# Side-chain chemistry at a minibinder–methyltransferase interface

A protein surface that mixes nonpolar side chains with charged groups and exposed backbone poses a problem of balance: a binder must cover it while compensating for the water it strips from polar atoms. The site examined here, on a bacterial methylated-DNA–protein-cysteine methyltransferase, presented such a mixture across helices and loops.

The target sequence was: MREYKSNKKNIIATTVIQTPLGDMFAASTKNGICMLNYYDQRKEKTQKELEKMKKFFNADIIPAHNKYFEVLQKELKEYFEKKRENFTVPLQLVGTPFQQSVWKILQLIPYGETISYLDEAKLLKNEKAVRAVANANGRNPISIIIPCHRVIASGGKIGGYSSGIDKKIELLKLENSYSYDIIA

The starting design, a 63-residue minibinder with an N-terminal loop and two helices, was: MNFLEGTYDLRDMSEEDIREFLRSLAQILSGGKLSPEETEEFIREYMEAFLFLREIKKRRRER

Predicted structure:
Amino acid sequence: MREYKSNKKNIIATTVIQTPLGDMFAASTKNGICMLNYYDQRKEKTQKELEKMKKFFNADIIPAHNKYFEVLQKELKEYFEKKRENFTVPLQLVGTPFQQSVWKILQLIPYGETISYLDEAKLLKNEKAVRAVANANGRNPISIIIPCHRVIASGGKIGGYSSGIDKKIELLKLENSYSYDIIA
Amino acid sequence: MNFLEGTYDLRDMSEEDIREFLRSLAQILSGGKLSPEETEEFIREYMEAFLFLREIKKRRRER
């Protein structure tokens, strides 16, 4: 008996965007940007996350133009030129309810400001979950736009960054929020 | 006013400014798919967090 259901799959468009910090891999659905990662240090992790998104959306992954990539590229260029502090490109977050709550809280942190992981956990009304919050930060699928780089360790220490501490430092310097008292 | 297109200081924002910021953020995070009721719920949920963040930053500057 033939299936009457469509075999059409959704589409996850992909591209590579050049930035002053290196090439970034971007992915988008019809609803918004779902991935933005540094290409050079995260190839295997990016591939694994793409496979999760492929399954989640029941989608084909296709290198293709996407209207959100035009907005993203423009806004990233403006950000690195210090002409933009906030992003307006639509996002589509893929993650657990807890992960999404962490990533949404990150969006409240203004350009040029930092908070601690403990502060972040307190914003989530779950100050006992600092380790879980830090883990969710490391799982951030949309670098820069979801500003996990604005969260630092207690005592002014830089903390971790999934794509390397050097990139975190450069982003904080760009935003004028890197203190020479911050210890790498 | 669209705060996502410009620069802002947490301490200078009125409650209405914060609501407009959160409304814009809700649209970005949902791809514009939230109903008015869902948008108001988002604003209510994140208003408390925003005000707490403002208190954190205020106390740090006063030290």
């Amino acid at each position: 008996m033939r299936e009457y259901k469509s075999n059409k799959k959704n589409i996850i468009a992909t591209t590579v965007i050049q930035t002053p910090l290196g090439d970034m891999f971007a992915a988008s659905t019809k609803n918004g940007i779902c991935m933005l990662n540094y290409y050079d240090q995260r190839k295997e992790k990016t591939q694994k996350e793409l496979e999760k998104m492929k399954k989640f959306f029941n989608a084909d992954i296709i290198p293709a133009h996407n209207k959100y990539f035009e907005v993203l590229q423009k806004e990233l260029k403006e950000y690195f030129e210090k002409k933009r502090e906030n992003f307006t490109v639509p996002l589509q977050l893929v993650g657990t309810p807890f992960q999404q709550s962490v990533w949404k809280i990150l969006q409240l942190i203004p350009y040029g400001e930092t908070i601690s992981y403990l502060d972040e956990a307190k914003l989530l009304k779950n100050e006992k979950a600092v380790r879980a919050v830090a883990n969710a930060n490391g799982r951030n699928p949309i670098s820069i736009i979801i500003p996990c780089h604005r969260v630092i360790a207690s005592g002014g220490k830089i903390g971790g960054y999934s794509s390397g501490i050097d990139k975190k430092i450069e982003l904080l310097k760009l935003e004028n929020s890197y203190s020479y008292d911050i210890i790498a | 006013m669209n705060f996502l297109e410009g620069t802002y200081d947490l301490r200078d924002m009125s409650e209405e400014d914060i609501r407009e910021f959160l409304r814009s953020l809700a649209q970005i995070l949902s791809g514009g798919k939230l109903s008015p009721e869902e948008t108001e719920e988002f604003i209510r949920e994140y208003m408390e967090a925003f005000l707490f963040l403002r208190e954190i930053k205020k106390r740090r500057r006063e030290r």

All structures and effects on binding were computed from models of the complex, and none was measured. Each variant was built from, and compared with, the best design so far, termed the reference.

## The ends of the binder helices and the adjoining loop

The first variant changed binder leucine 10 to proline and arginine 60 to lysine. Leu10, in the N-terminal loop, had rested against target Pro110, while Arg60, in the second helix, had hydrogen-bonded to the backbone of target Thr114. Predicted binding was improved, and both substitutions were retained. Pro10 kept the Pro110 contact, whereas Lys60 only grazed Thr114 in this model. Proline may have stiffened the loop, but the contacts did not explain the gain.

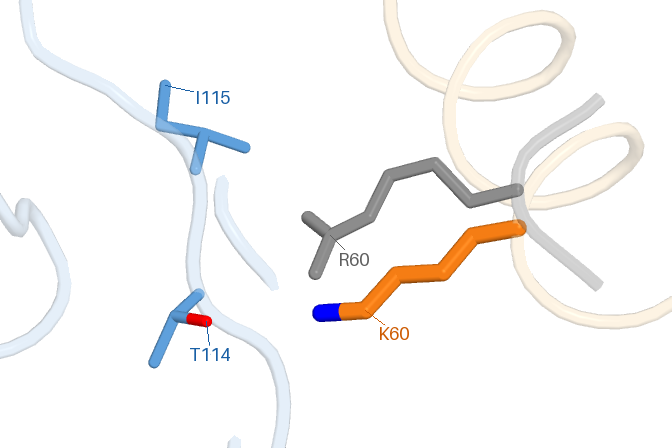
Arginine 60 to lysine near target Thr114 and Ile115, with the old side chain gray, the new one orange and target residues blue. Dashes in these pictures mark polar contacts in a single prediction; the discussion ignores those that don't recur across predictions.

Leucine 29, which lay in the binder's first helix against target Leu93 and Lys104, was next changed to asparagine. This variant scored above the reference and replaced it. Asn29 gave up Leu93, stayed against Lys104 and formed a hydrogen bond to target Gln107. An amide probably suited this partly polar spot better than a hydrocarbon did.

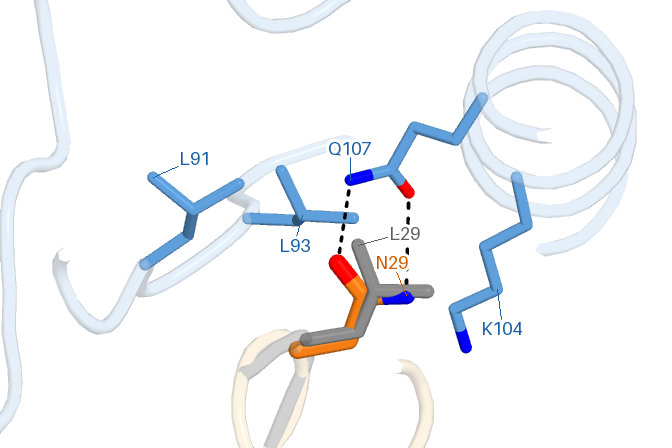
Leucine 29 to asparagine, with target Leu91, Leu93, Lys104 and Gln107.

Proline 10 to valine was then combined with serine 30 to proline. Binder Pro10 had contacted target Pro110, and Ser30, in the first helix, had scarcely reached target Leu91. The result was a predicted loss. Both new residues made much the same contacts, but binder Ile28 no longer lay against Leu91. Proline lacks a backbone amide hydrogen and may have distorted the helix, although its effect was not isolated.

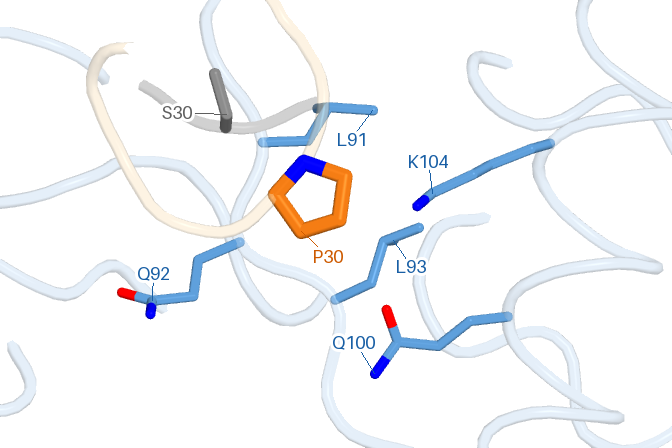
Serine 30 to proline, with target residues including Leu91, Leu93 and Lys104.

## The N-terminal loop and the second helix

The next variant changed binder leucine 4 to phenylalanine and glutamate 48 to leucine. Leu4 had touched target Asn86 from the loop, and Glu48 had formed a salt bridge to target Lys125 from the second helix. Predicted binding was reduced. Phe4 still met Asn86, while Leu48 lay against Lys125 with no charge to offer it. Either the bulkier ring or the missing ion pair could have been responsible.

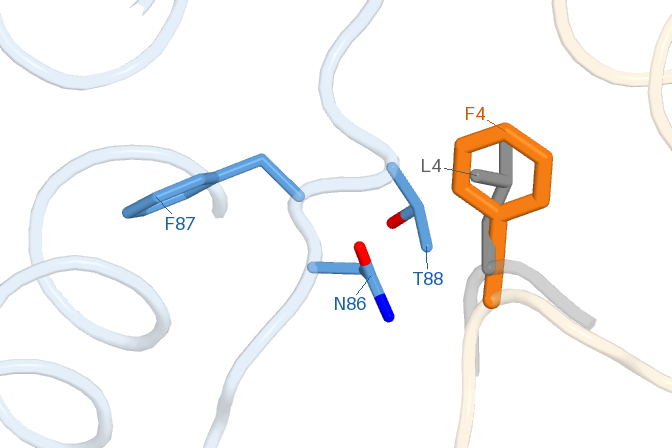
Leucine 4 to phenylalanine, with target Asn86, Phe87 and Thr88.

Leucine 4 to phenylalanine was also tested alone, again replacing a side chain that touched target Asn86. It scored below the reference. In this pose Phe4 merely brushed target Arg84, and binder Gly6 lost its backbone hydrogen bond to Asn86. The ring was therefore sufficient for a predicted loss, perhaps because the loop accommodated it poorly.

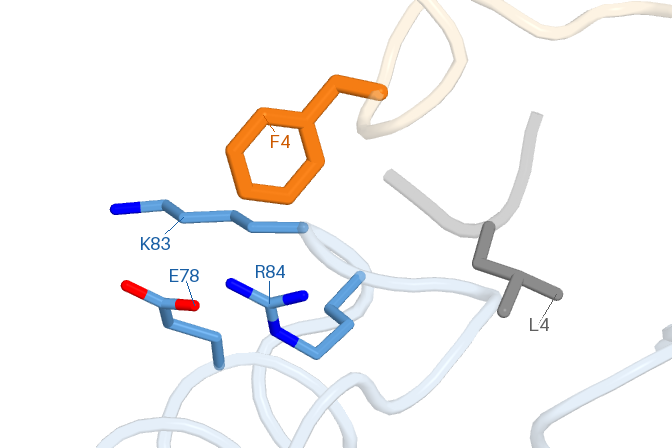
Leucine 4 to phenylalanine, with the old binder superposed on the new pose beside target Glu78, Lys83 and Arg84.

Glycine 6 to tyrosine was paired with phenylalanine 42 to alanine. The backbone of binder Gly6 had bonded to target Asn86, and Phe42, in the second helix, had leaned on target Lys104. A large predicted loss followed. Tyr6 preserved the backbone bond, but Ala42 made no stable contact, and binder Tyr46 parted from target Ile105. Removing the ring may have loosened the packing there, though lost glycine flexibility could also have contributed.

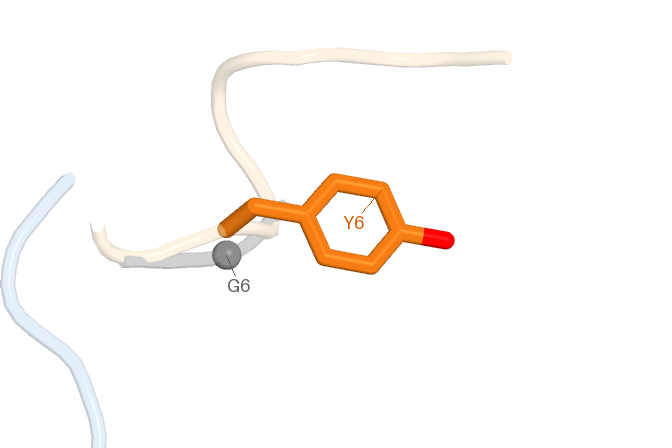
Glycine 6 to tyrosine, with no target residue near enough to be drawn.

Binder threonine 7 was then changed to serine, and lysine 57 to leucine. Thr7 had touched target Glu85, while Lys57, in the second helix, had lain along target Glu113 and hydrogen-bonded to the Thr114 backbone. Predicted binding was greatly improved, and this variant became the reference. Ser7 hydrogen-bonded to Glu85, and Leu57 settled against target Pro110 and Glu113. Binder Tyr8 also gained contacts with target Asn86, Pro110 and the Leu108 backbone. Nonpolar cover for Pro110 and a better-seated loop were both plausible causes, so neither substitution could be credited alone.

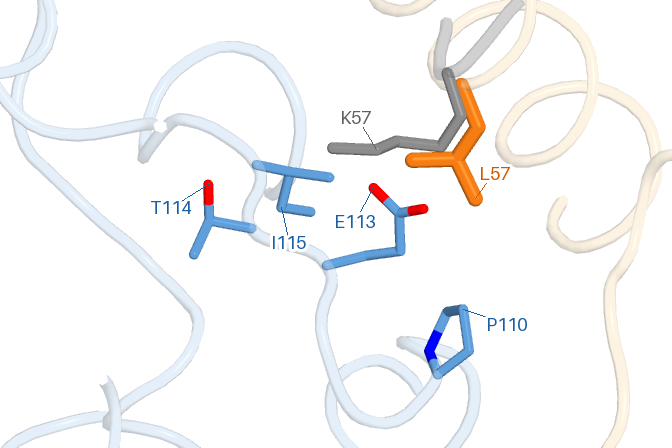
Lysine 57 to leucine, with target Pro110, Glu113, Thr114 and Ile115.

## The target surface from Leu108 to Lys125

Leucine 53 to tryptophan altered a residue of the binder's second helix that had contacted target Leu108 and Leu123. The variant scored below the new reference. Trp53 hydrogen-bonded to the Leu108 backbone and reached target Pro110, Glu113 and Ile115, but no longer packed against either leucine. The indole was probably too large for the original niche, and its wider reach did not compensate.

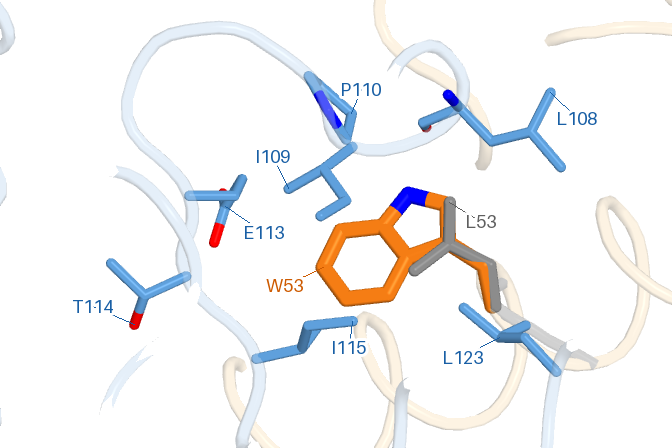
Leucine 53 to tryptophan, with target residues including Leu108, Pro110, Glu113, Ile115 and Leu123.

One turn along the same helix, isoleucine 56 to methionine replaced a side chain adjoining target Asp119 and Leu123. Predicted binding was essentially unchanged, and isoleucine was kept. Met56 met the same partners, suggesting that either nonpolar shape could serve.

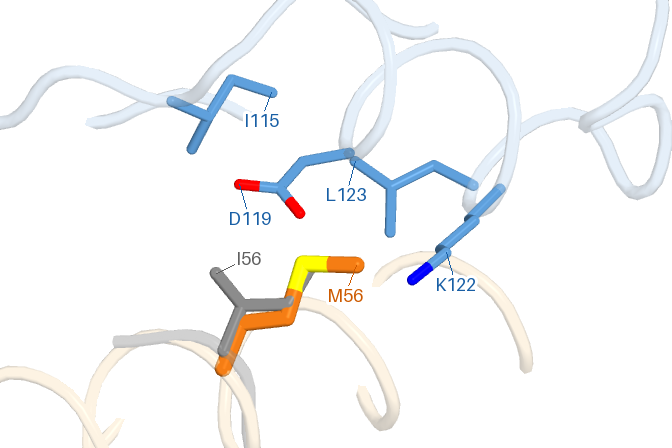
Isoleucine 56 to methionine, with target Ile115, Asp119, Lys122 and Leu123.

Arginine 11 to leucine and glutamate 48 to aspartate were introduced together. Binder Arg11, in the loop, had formed a salt bridge with target Glu113, as Glu48 had with target Lys125. The variant scored about level with the reference and was not adopted. Asp48 preserved its ion pair, while Leu11 had no lasting contact. Other basic binder residues near Glu113 may have made the arginine dispensable.

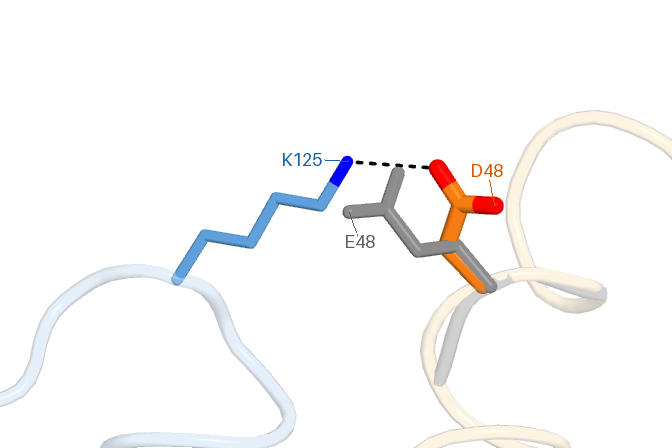
Glutamate 48 to aspartate, with target Lys125.

## The face of the first helix

Binder phenylalanine 21, only marginally in contact with target Gln107 and Leu108, was changed to valine. There was no clear predicted gain or loss, so the reference stood. Val21 did not engage the target steadily, consistent with a peripheral position. Binder Tyr8 also lost its contacts with target Asn86, Leu108 and Pro110, which cautioned against attributing earlier outcomes to them.

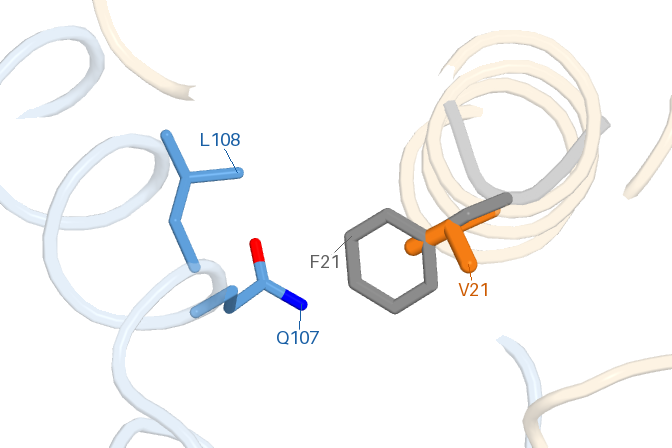
Phenylalanine 21 to valine, with target Gln107 and Leu108.

Leucine 25 to isoleucine was accompanied by serine 30 to threonine. Binder Leu25 had rested on target Gln107, and Ser30 had lain at the fringe of target Leu91. Predicted binding stayed about the same, and neither substitution was retained. Both new residues reproduced the old contacts, although several others lapsed elsewhere. Conserving each side chain's character was apparently enough.

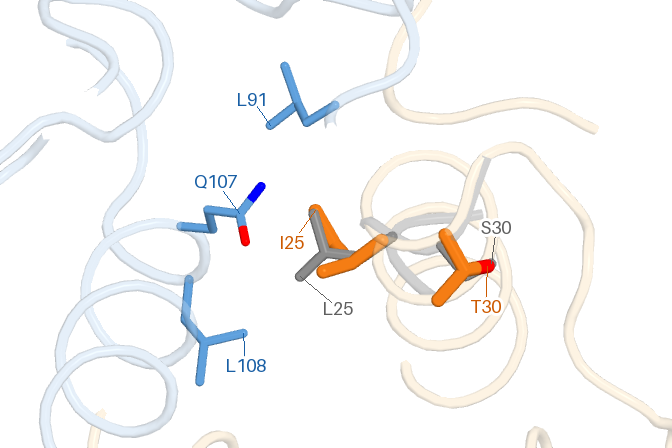
Leucine 25 to isoleucine and serine 30 to threonine, with target Leu91, Gln107 and Leu108.

Isoleucine 28 to lysine followed. Binder Ile28 had fitted against target Thr88 and Leu91 and shared a backbone-to-backbone hydrogen bond with the latter. The variant roughly matched the reference, which was kept. Lys28 maintained both interactions with Leu91 and exchanged the Thr88 contact for a hydrogen bond to the backbone of target Phe87. Its methylene chain probably stood in for the hydrocarbon of isoleucine.

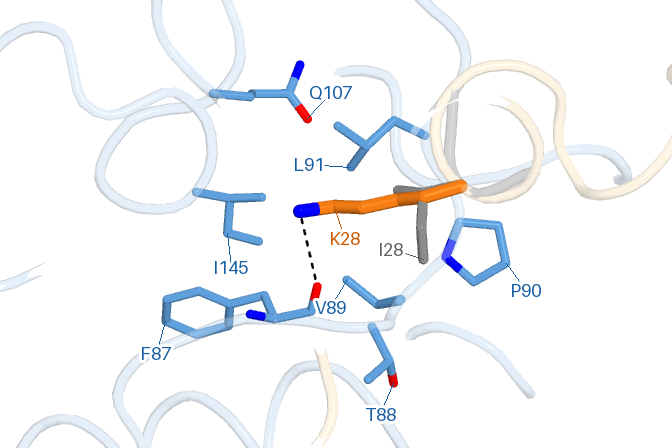
Isoleucine 28 to lysine, with target residues including Phe87, Thr88 and Leu91.

Binder leucine 25, the neighbor of target Gln107, was next changed to aspartate. This variant scored far below the reference. Asp25 made only glancing contact with target Gln107 and Leu108. Since isoleucine had been tolerated, the likely costs were lost packing and the partial desolvation of a carboxylate with no countercharge.

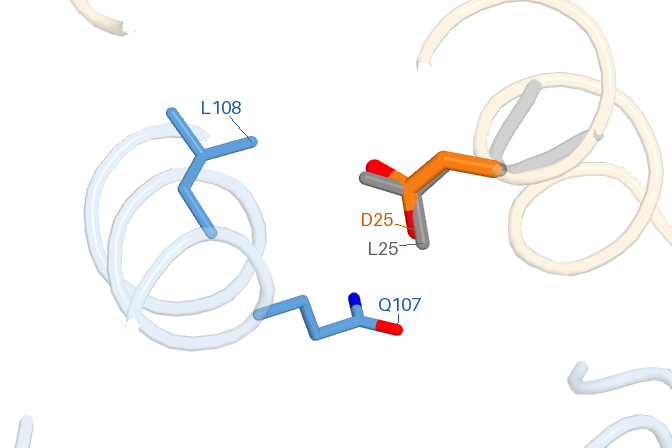
Leucine 25 to aspartate, with target Gln107 and Leu108.

## The second helix and the charged margins

Glutamate 5 to valine was combined with leucine 53 to methionine. Binder Glu5, in the loop, had formed a salt bridge with target Arg84 and touched Thr88, while Leu53 had spanned target Leu108 and Leu123. Predicted binding was reduced. Val5 found no steady partner, whereas Met53 kept both leucines and added target Ile109 and Ile115. Binder Phe42 and Phe50 lost their hold on target Lys104 and Leu108, respectively. The missing ion pair, altered helix packing or both may have been responsible.

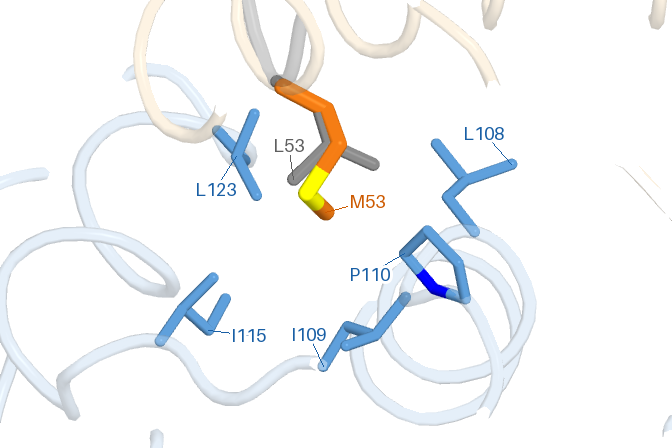
Leucine 53 to methionine, with target Leu108, Ile109, Pro110, Ile115 and Leu123.

Alanine 49 to leucine and lysine 60 to tyrosine both altered the binder's second helix. Ala49 had hardly reached target Ile105, Leu108 and Leu123. In this reference, Lys60 had formed salt bridges with target Glu113 and Asp181 and hydrogen bonds with Thr114. The pair produced a predicted loss. Leu49 pressed against Ile105, and Tyr60 contacted target Ile115 and hydrogen-bonded to Asp119. Removing a positive charge from an acidic patch was a plausible cause, but crowding by Leu49 could not be excluded.

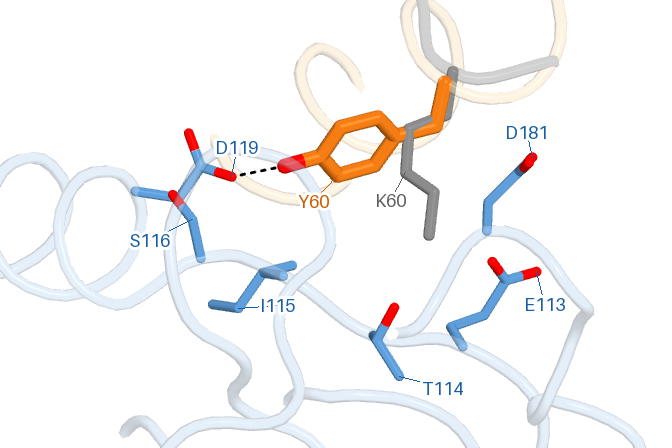
Lysine 60 to tyrosine, with target residues including Glu113, Thr114, Ile115, Asp119 and Asp181.

## The interface as a whole

The best design carried threonine 7 to serine, leucine 10 to proline, leucine 29 to asparagine, lysine 57 to leucine and arginine 60 to lysine. It scored far above the starting design, and its interface was predicted with confidence.

Its sequence was: MNFLEGSYDPRDMSEEDIREFLRSLAQINSGGKLSPEETEEFIREYMEAFLFLREILKRKRER

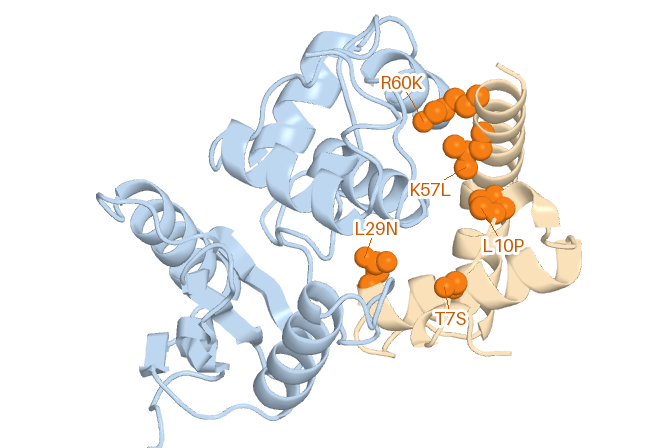
The final complex, with the target pale blue, the binder pale orange and side chains that differ from the start as orange spheres.

The predictions favored a nonpolar face on the binder's second helix, where Phe42, Tyr46, Phe50, Phe52, Leu53, Ile56 and Leu57 covered the target around Lys104, Ile105, Leu108, Pro110 and Leu123. On the first helix, they favored leucine or isoleucine at position 25 and asparagine at 29, both facing target Gln107. Position 28 accepted isoleucine or lysine, each preserving the packing and backbone bond with target Leu91.

At the margins, the preferred models paired binder Glu5 with target Arg84, Ser7 with target Glu85, an acidic residue at 48 with target Lys125, and Lys60 with target Glu113 and Asp181. Binder Leu4 and Gly6 lay beside target Asn86, and Pro10 beside target Pro110.

Single substitutions argued against phenylalanine at binder position 4, tryptophan at 53 and especially aspartate at 25. Paired substitutions suggested, less certainly, avoiding proline at 30, bulk at 6 or 49, truncation at 42 and loss of charge at 5 or 60. Overall, the predictions favored nonpolar side chains sized to their niches, bordered by polar groups with specific partners.